# Fitting an antibody to a Gluconobacter putative phage protein

This site poses a mixed chemical problem. Exposed prolines offer small nonpolar surfaces among charged side chains and polar backbone groups, so a binder must cover the former without stranding the latter away from water and hydrogen-bond partners. The target is a putative phage protein from Gluconobacter, and the binder is an antibody Fv.

Target sequence: MSDRRWQPLSLAARAIWLGLTDVGDVVPTIRAPGRSGATPDEIARYLGADVEAVRGSMPELVQCGVLEAVGAGYRLASY

Starting design: VH: QVQLVQSGAEVKKPGESVKVSCKASGYDLSHHLMHWVRQAPGQGLEWMGWIFAYEDEIQYNEKFKGRVTITADKSTSTAYMELSSLRSEDTAVYYCARLNFDDGYWGQGTTVTVSS VL: DIQMTQSPSSLSASVGDRVTITCKASQNVYFLQAWYQQKPGKAPKLLISSFGSLQSGVPSRFSGSGSGTDFTLTISSLQPEDFATYFCQQNKFALFTFGQGTKVEIK

The predicted pose of the binder on its target:
């Protein structure tokens, strides 16, 4: 939440990002560099969210550098 | 190396349509937003919309809604922008661009001239 | 719907001058503002990204500052190759708007 990328995101995109940081301990594909990433279906299942809401937020999260698209899914951008 | 190569110049009459192509190389076109931006002679840059082919998500500038269609063909790594019901005010250079948070790549531009 | 208004629309300056271009957003865009350079007959080129990062190959005489609604591009010592048109751009919610441009001409 202190990340500069947080404030300009829509509420839906913020909710997805926050949820992904919460599940990161149990879904290593989200955090680890070189991993395949998580699909929108997997993200929706982990977060209890509608998959179309997840898909609709991906452009925003990718555009601002929070997520990157890899292979079959997404992962948190590495640092 | 990222490269965006656009189709050649077009001359159109009012009321016609134009479809500009943009072939991407050096990266997976579907992994990034592809933007379309135009520039009328002597004028500034005007954003038209983007496509995120990975999710088939599209966004248009409200100014062009109903007249612009943005598509992508992942198998040929090519994005397209079609503008219908052309007017003389649509005379411009049309660019495709990959505009991320940290970088930006532009096509060479496609001149579209609308004259009777 | 977010407008970006640049000042000035054009300016004349000499080699070695310090040049300042401002950009005002019609609403808070936080730091989601970038600067582009365009030379005649060429596509625009990204100079400073939304994170404030200078792009590879861009000289350190270029710097960007500001946040929220007020942004500034500074060229500390103008060089002959810097005579161009400069555009600011915002991308809040992945909705893009460009400023009208500032033409920097040789005096």
């Amino acid at each position: 939440m202190s990340d500069r990328r947080w404030q300009p995101l829509s509420l839906a995109a913020r909710a997805i990002w926050l949820g992904l940081t919460d599940v990161g301990d149990v879904v290593p594909t989200i955090r680890a560099p070189g991993r395949s990433g998580a699909t929108p279906d997997e993200i929706a299942r982990y977060l209890g969210a509608d998959v179309e809401a997840v898909r609709g937020s991906m452009p925003e999260l990718v555009q601002c550098g929070v997520l990157e698209a890899v292979g079959a899914g997404y992962r948190l951008a590495s640092y | 190396q990222v490269q965006l190569v656009q189709s050649g110049a077009e001359v159109k009459k009012p009321g016609e349509s134009v479809k500009v192509s943009c072939k991407a190389s050096g990266y997976d076109l579907s992994h990034h937003l592809m933007h379309w931006v135009r520039q009328a002679p002597g004028q500034g840059l005007e954003w038209m919309g983007w496509i995120f082919a990975y999710e088939d998500e599209i966004q248009y500038n409200e100014k062009f809604k109903g007249r612009v269609t943005i598509t992508a063909d992942k198998s040929t790594s090519t994005a397209y922008m079609e503008l219908s019901s052309l007017r003389s005010e649509d005379t411009a250079v049309y660019y495709c661009a990959r505009l991320n948070f940290d970088d930006g790549y532009w096509g060479q531009g496609t001149t579209v001239t609308v004259s009777s | 719907d977010i407008q970006m208004t640049q000042s000035p629309s054009s300016l004349s300056a000499s080699v070695g001058d310090r040049v300042t271009i401002t950009c005002k957003a019609s609403q808070n865009v936080y730091f989601l503002q970038a600067w582009y350079q365009q030379k005649p007959g060429k596509a625009p080129k990204l100079l400073i990204s939304s994170f404030g990062s200078l792009q590879s190959g861009v000289p350190s005489r270029f710097s960007g500052s500001g946040s929220g609604t007020d942004f500034t591009l500074t060229i500390s010592s103008l060089q002959p190759e810097d005579f161009a048109t400069y555009f600011c751009q915002q991308n809040k919610f992945a909705l893009f708007t460009f400023g009208q441009g500032t033409k920097v001409e040789i005096k």

Every structure and binding outcome here comes from computation rather than experiment. Numbering is sequential along each chain and follows no antibody scheme. Antibody residues are marked heavy or light, and all others belong to the target. Each round is compared with the reference, meaning the best design so far.

## Round 1

Does heavy Glu57→Leu + heavy Asn100→His hurt binding?

Prediction: No, it helps greatly, and both substitutions enter the reference. In CDR-H2, heavy Leu57 covers Pro59 as glutamate did, plausibly a better match for that nonpolar ring. In CDR-H3, heavy Asn100 only grazes Gln63, whereas histidine packs against it and hydrogen-bonds to the Val62 backbone. Either change could drive the gain.

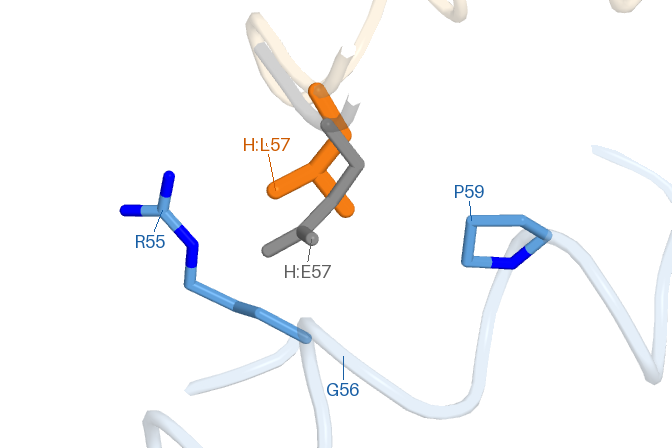
Heavy Glu57→Leu near Arg55, Gly56 and Pro59, with the old side chain gray, the new one orange and target residues blue. Dashes in these pictures mark polar contacts in a single prediction; the text goes by what most predictions agree on, which may be fewer bonds.

## Round 2

Does heavy His31→Ala + light Phe96→Trp improve binding?

Prediction: No, it makes binding much worse. Heavy His31 in CDR-H1 lies against Ala69 and Val70 and hydrogen-bonds to the Ala69 backbone, while alanine scarcely reaches the target. In CDR-L3, light Trp96 loses the phenylalanine's contact with Gln63. Both losses may contribute.

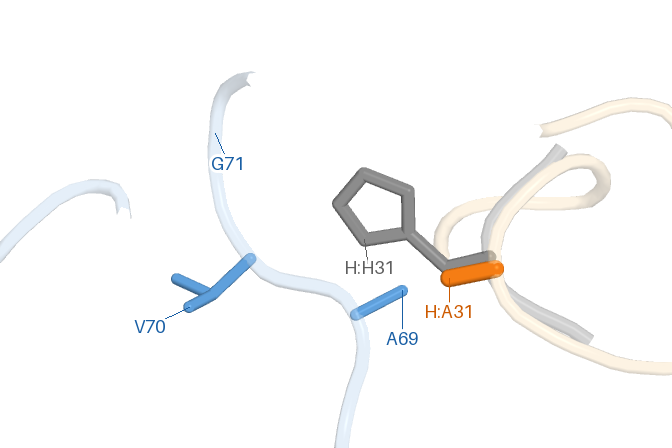
Heavy His31→Ala beside Ala69, Val70 and Gly71.

## Round 3

Should heavy Tyr54→Trp + heavy Leu57→Phe + light Phe93→Leu bind worse than the reference?

Prediction: Yes, far worse. Heavy Tyr54 in CDR-H2 hydrogen-bonds to the backbone of Gly71, Ala72 and Gly73. Tryptophan packs there without those bonds, perhaps leaving the loop's polar groups unsatisfied. Heavy Phe57 still covers Pro59, while light Leu93 in CDR-L3 keeps contact with Ser10 but loses Leu9.

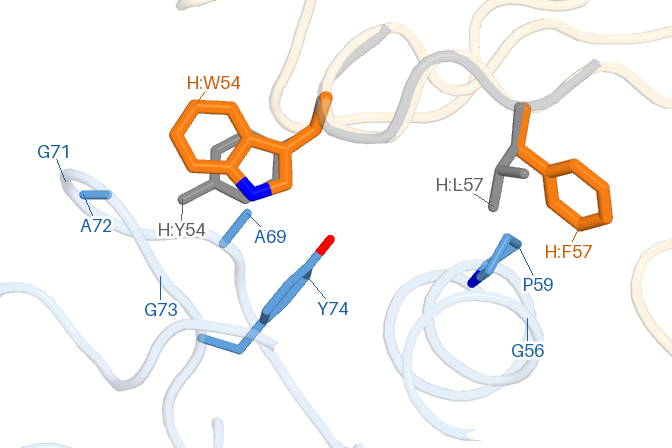
Heavy Tyr54→Trp + heavy Leu57→Phe near Pro59 and Gly71 through Tyr74.

## Round 4

Would heavy Phe101→Thr + light Leu32→Trp be worth keeping?

Prediction: No, binding declines. Heavy Phe101 in CDR-H3 rests on Cys64 and Gly65 and shares a backbone hydrogen bond with Gln63, and threonine retains only the Cys64 contact. Light Trp32 in CDR-L1 stays on Pro8, reaches Arg5 and bonds to the Arg4 backbone, apparently without making up the difference.

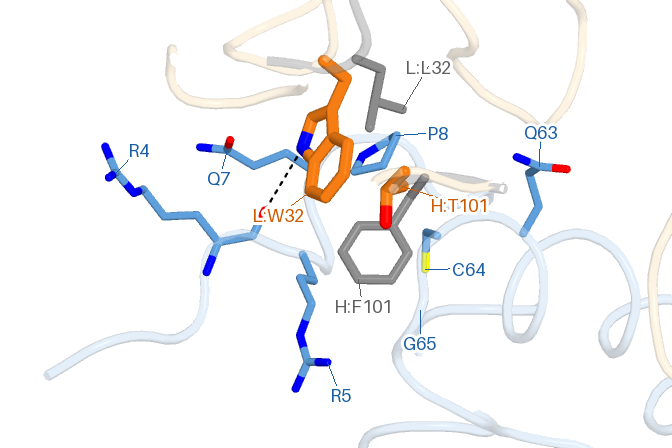
Heavy Phe101→Thr + light Leu32→Trp near Arg4, Arg5, Pro8 and Gln63 through Gly65.

## Round 5

With heavy Leu99→Thr + light Lys92→Tyr, is binding tightened or loosened?

Prediction: Greatly loosened. Heavy Thr99 in CDR-H3 preserves the bond from its backbone to Gln63, and light Tyr92 in CDR-L3 meets Pro8 more fully than lysine does, so direct contacts do not explain the drop. Light Ala94 and light Phe96 both lose Gln63, suggesting an indirect shift in the loops.

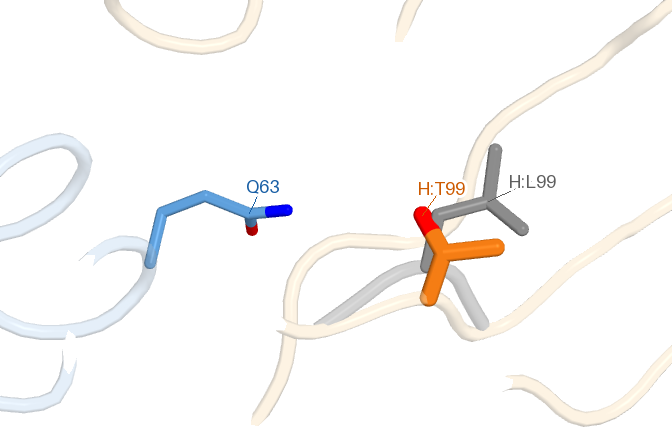
Heavy Leu99→Thr beside Gln63.

## Round 6

Does heavy His31→Arg + light Asn91→Tyr + light Phe93→Ile hurt binding?

Prediction: Yes, badly. Heavy Arg31 keeps the histidine's contacts and adds a bond to the Gly71 backbone, although heavy Tyr54 loses its bond to Ala72. Light position 91 in CDR-L3 only brushes Gln63 either way. Light Ile93 leaves Leu9 and Ser10 for Glu60, plausibly a poor partner for a hydrocarbon side chain.

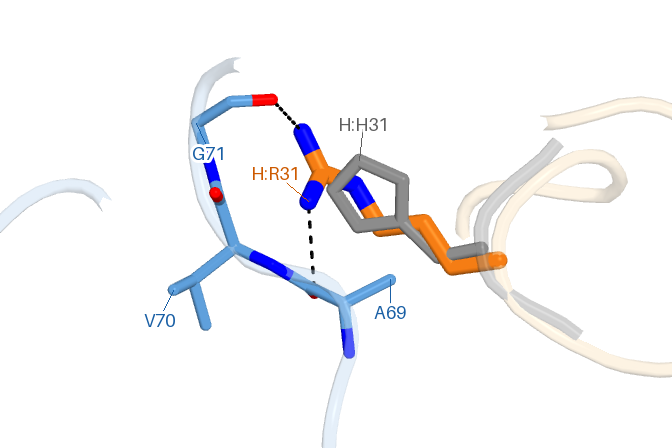
Heavy His31→Arg beside Ala69, Val70 and Gly71.

## Round 7

Does light Tyr30→Lys + light Asn91→Pro + light Ala94→Gly improve binding?

Prediction: No, it makes binding worse. Light Tyr30 in CDR-L1 covers Gln7 and Pro8, whereas lysine merely skims Gln7. Light Gly94 gives up the alanine's packing against Glu60 and Gln63, and light Pro91 has no stable contact. Proline and glycine may also alter the shape of CDR-L3.

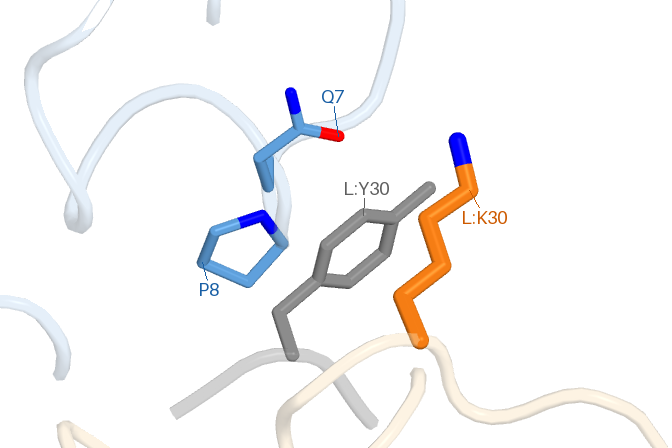
Light Tyr30→Lys beside Gln7 and Pro8.

## Round 8

Should heavy Tyr54→Lys + light Lys92→Tyr bind worse than the reference?

Prediction: No, about the same, so the reference stands. Heavy Lys54 reproduces the tyrosine's packing and its bonds to the backbone of Gly71 through Gly73, as suits a long side chain ending in a donor. Light Tyr92 again settles on Pro8. That casts suspicion on heavy Thr99 in round 5, unless heavy Lys54 masks a cost here.

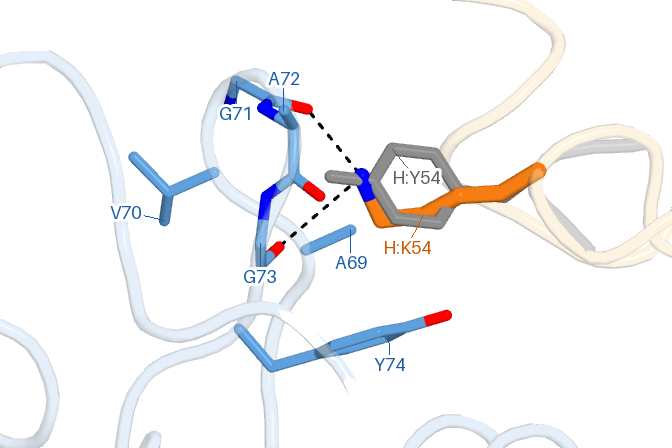
Heavy Tyr54→Lys beside Ala69 through Tyr74.

## Round 9

Would heavy Tyr54→Lys + light Phe31→Tyr be worth keeping?

Prediction: Yes, binding improves, and both substitutions join the reference. Light Phe31 in CDR-L1 touches only Arg4, while tyrosine also reaches Arg5 and Pro8 and hydrogen-bonds to the Arg5 backbone. Heavy Lys54 keeps the bonds to Gly71 and Ala72. The added light-chain contacts are a plausible source of the gain.

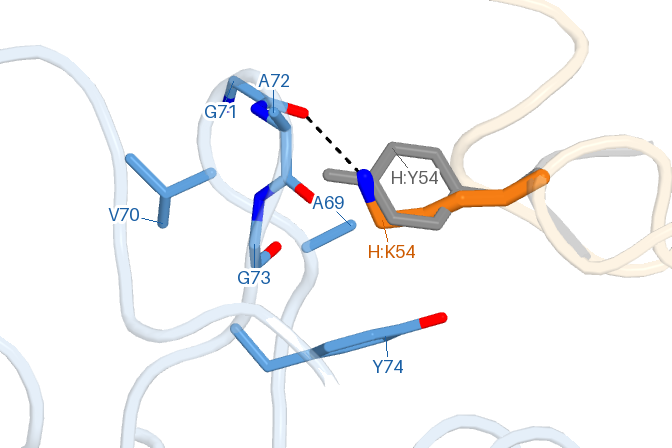
Heavy Tyr54→Lys with the target segment from Ala69 to Tyr74.

## Round 10

With light Tyr30→Asn + light Tyr31→Trp, is binding tightened or loosened?

Prediction: Seemingly neither, and the reference stays. Light Asn30 holds Pro8 but loses Gln7, and light Trp31 contacts only Arg4. Light Lys92 gains packing against Pro8, but the contacts do not clearly explain why the losses cost so little.

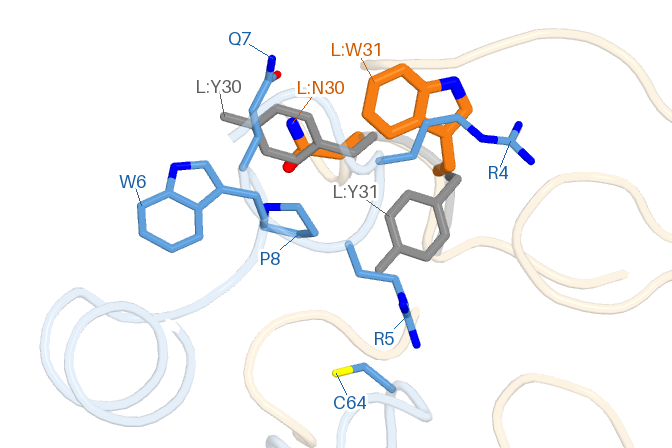
Light Tyr30→Asn + light Tyr31→Trp near Arg4 through Pro8 and Cys64.

## Round 11

Does light Tyr31→Phe + light Asn91→Arg hurt binding?

Prediction: Yes, it does. Without the hydroxyl, light Phe31 loses the Arg5 backbone bond and retreats to Arg4, consistent with round 9. Light Arg91 hardly meets Gln63, like the asparagine before it, but its bulk and charge could carry a separate cost.

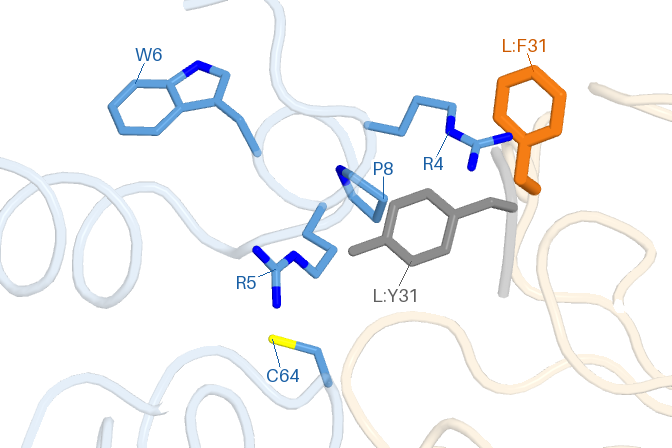
Light Tyr31→Phe near Arg4, Arg5 and Pro8.

## Round 12

Does heavy His100→Asn + heavy Phe101→Val improve binding?

Prediction: No, it is roughly neutral, and neither is kept. Heavy Asn100 loses the Val62 backbone bond. Heavy Val101 gives up Gly65 and Tyr79 but packs against Gln63 and Cys64 and preserves the backbone bond to Gln63. A ring seems dispensable here, and the tolerated return to asparagine hints that heavy Leu57 matters more in round 1.

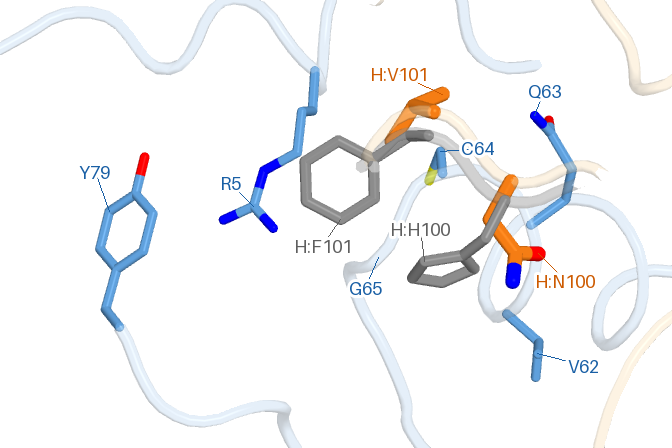
Heavy His100→Asn + heavy Phe101→Val near Val62 through Gly65 and Tyr79.

## Round 13

Should heavy Trp50→Val + heavy Phe101→Leu bind worse than the reference?

Prediction: Yes, far worse. In the reference, heavy Trp50 in CDR-H2 covers Pro59, and heavy Phe101 lies against Cys64, Gly65 and Tyr79. The variant cannot be placed reliably on the target, so its contacts are unknown. Since valine is tolerated at heavy position 101, removing the large tryptophan is the likelier cause.

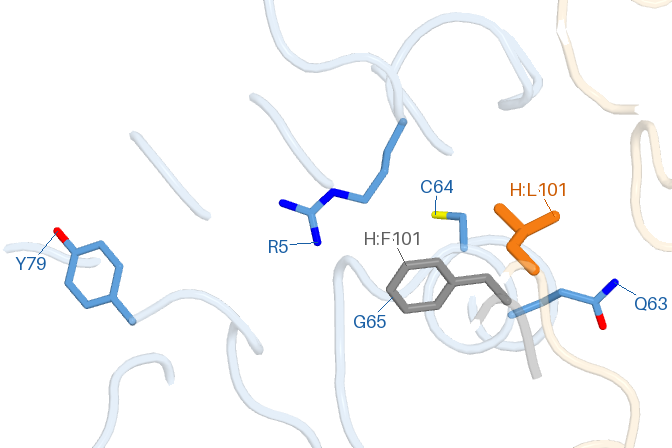
The site of heavy Phe101→Leu near Gln63, Cys64, Gly65 and Tyr79.

## Round 14

Would heavy Leu57→Tyr + light Tyr31→Asp + light Phe93→Ser be worth keeping?

Prediction: No, binding declines. Heavy Tyr57 extends from Pro59 to Arg55 and Gly56, and light Asp31 trades the tyrosine's contacts for a salt bridge with Arg4. Light Ser93 loses hold of Leu9 and Ser10. The lost aromatic packing may outweigh the new charge pair.

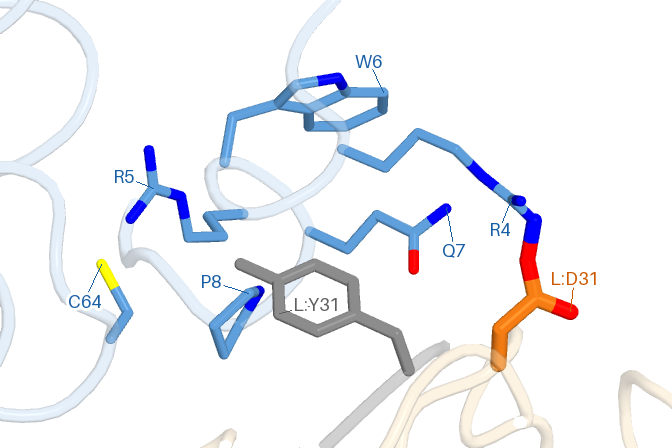
Light Tyr31→Asp near Arg4 through Pro8.

## Round 15

With heavy Phe101→Gly + light Ala94→Tyr, is binding tightened or loosened?

Prediction: Loosened by a wide margin. Heavy Gly101 keeps none of the phenylalanine's contacts, and neighboring heavy His100 loses its Val62 bond, perhaps because CDR-H3 becomes more flexible. Light Tyr94 stays against Gln63 and adds packing and a hydrogen bond at Glu60, through that residue's backbone, without rescuing the design.

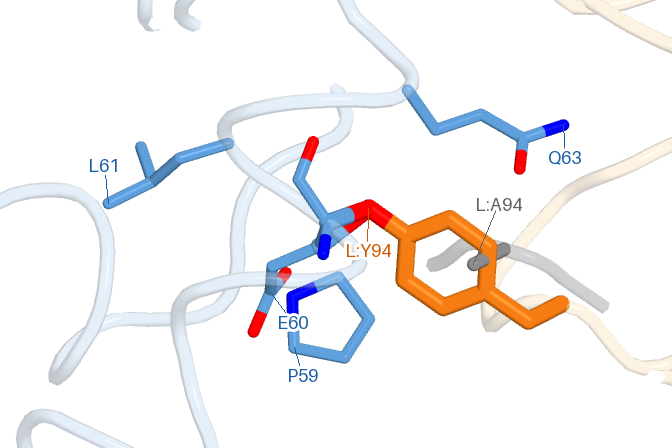
Light Ala94→Tyr near Pro59, Glu60, Leu61 and Gln63.

## Round 16

Does light Tyr31→Ser + light Ser53→Leu + light Lys92→Ile hurt binding?

Prediction: No, it helps, and all three enter the reference. Light Ser31 exchanges contacts with Arg4, Arg5 and Pro8 for a hydrogen bond to Asp3. Light position 53 in CDR-L2 makes no lasting contact before or after, and light position 92 still only grazes Pro8. The new bond, or shedding a positive charge near an arginine-rich segment, may help, but the contacts leave the cause open.

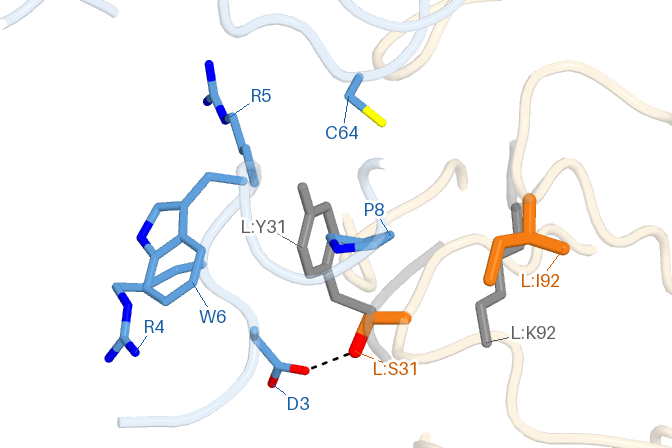
Light Tyr31→Ser + light Lys92→Ile near Asp3, Arg4, Arg5 and Pro8.

## Round 17

Does heavy Glu55→Tyr + light Leu32→Tyr + light Ala94→Leu improve binding?

Prediction: No, binding is much worse, and no dependable arrangement of the complex emerges. In the reference, heavy Glu55 in CDR-H2 forms a salt bridge with Arg55 and a hydrogen bond with Tyr74. Light Leu32 fits against Pro8 and Cys64, and light Ala94 against Glu60. Losing the charge pair and crowding these positions are both possible causes.

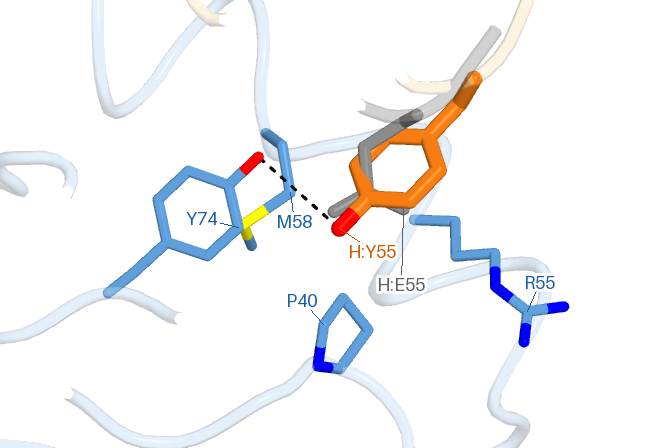
The site of heavy Glu55→Tyr near Pro40, Arg55, Met58 and Tyr74.

## Round 18

Should heavy His100→Gln + heavy Phe101→Thr bind worse than the reference?

Prediction: Yes, worse. Heavy Gln100 replaces packing against Val62 with a bond to its backbone. Heavy Phe101 covers Arg5, Cys64 and Gly65, whereas threonine only brushes Gln63 and Cys64. Together with round 4, this suggests that polar threonine suits the spot less well than similarly shaped valine.

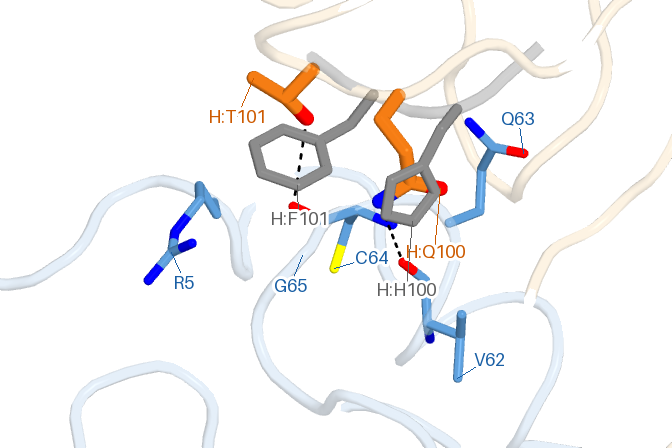
Heavy His100→Gln + heavy Phe101→Thr near Arg5 and Val62 through Gly65.

## The overall best design

The round 16 design is the best, with predicted binding far better than at the start. It carries heavy Tyr54→Lys + heavy Glu57→Leu + heavy Asn100→His + light Phe31→Ser + light Ser53→Leu + light Lys92→Ile.

Final sequence: VH: QVQLVQSGAEVKKPGESVKVSCKASGYDLSHHLMHWVRQAPGQGLEWMGWIFAKEDLIQYNEKFKGRVTITADKSTSTAYMELSSLRSEDTAVYYCARLHFDDGYWGQGTTVTVSS VL: DIQMTQSPSSLSASVGDRVTITCKASQNVYSLQAWYQQKPGKAPKLLISSFGLLQSGVPSRFSGSGSGTDFTLTISSLQPEDFATYFCQQNIFALFTFGQGTKVEIK

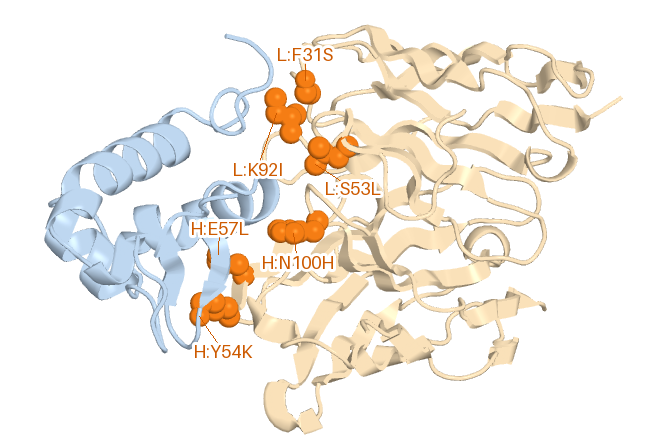
The final complex, with the target pale blue, the binder pale orange and side chains that differ from the start as orange spheres.

## What this target wants

Because substitutions come in groups, preferences at single positions are inferences. In CDR-H2, the predictions favor nonpolar cover for Pro59 from heavy Trp50, heavy Phe52 and heavy Leu57, next to an acidic heavy Glu55 that pairs with Arg55. The backbone from Ala69 to Gly73 suits hydrogen-bond donors: histidine at heavy position 31, and lysine or tyrosine at heavy position 54.

Around Gln63 and Cys64, they favor keeping heavy Leu99 and light Phe96, with phenylalanine or possibly valine at heavy position 101. Light Leu32 against Pro8, aromatic light Phe93 near Ser10 and compact light Ala94 complete the fit. Light position 31 does best with a hydroxyl-bearing side chain, either serine or tyrosine.

The predictions argue against glycine or threonine at heavy position 101, removing the ring at heavy position 50 or light position 93, and adding bulk at light positions 32, 91 or 94. An extra hydrogen bond or salt bridge does not reliably repay the loss of established packing.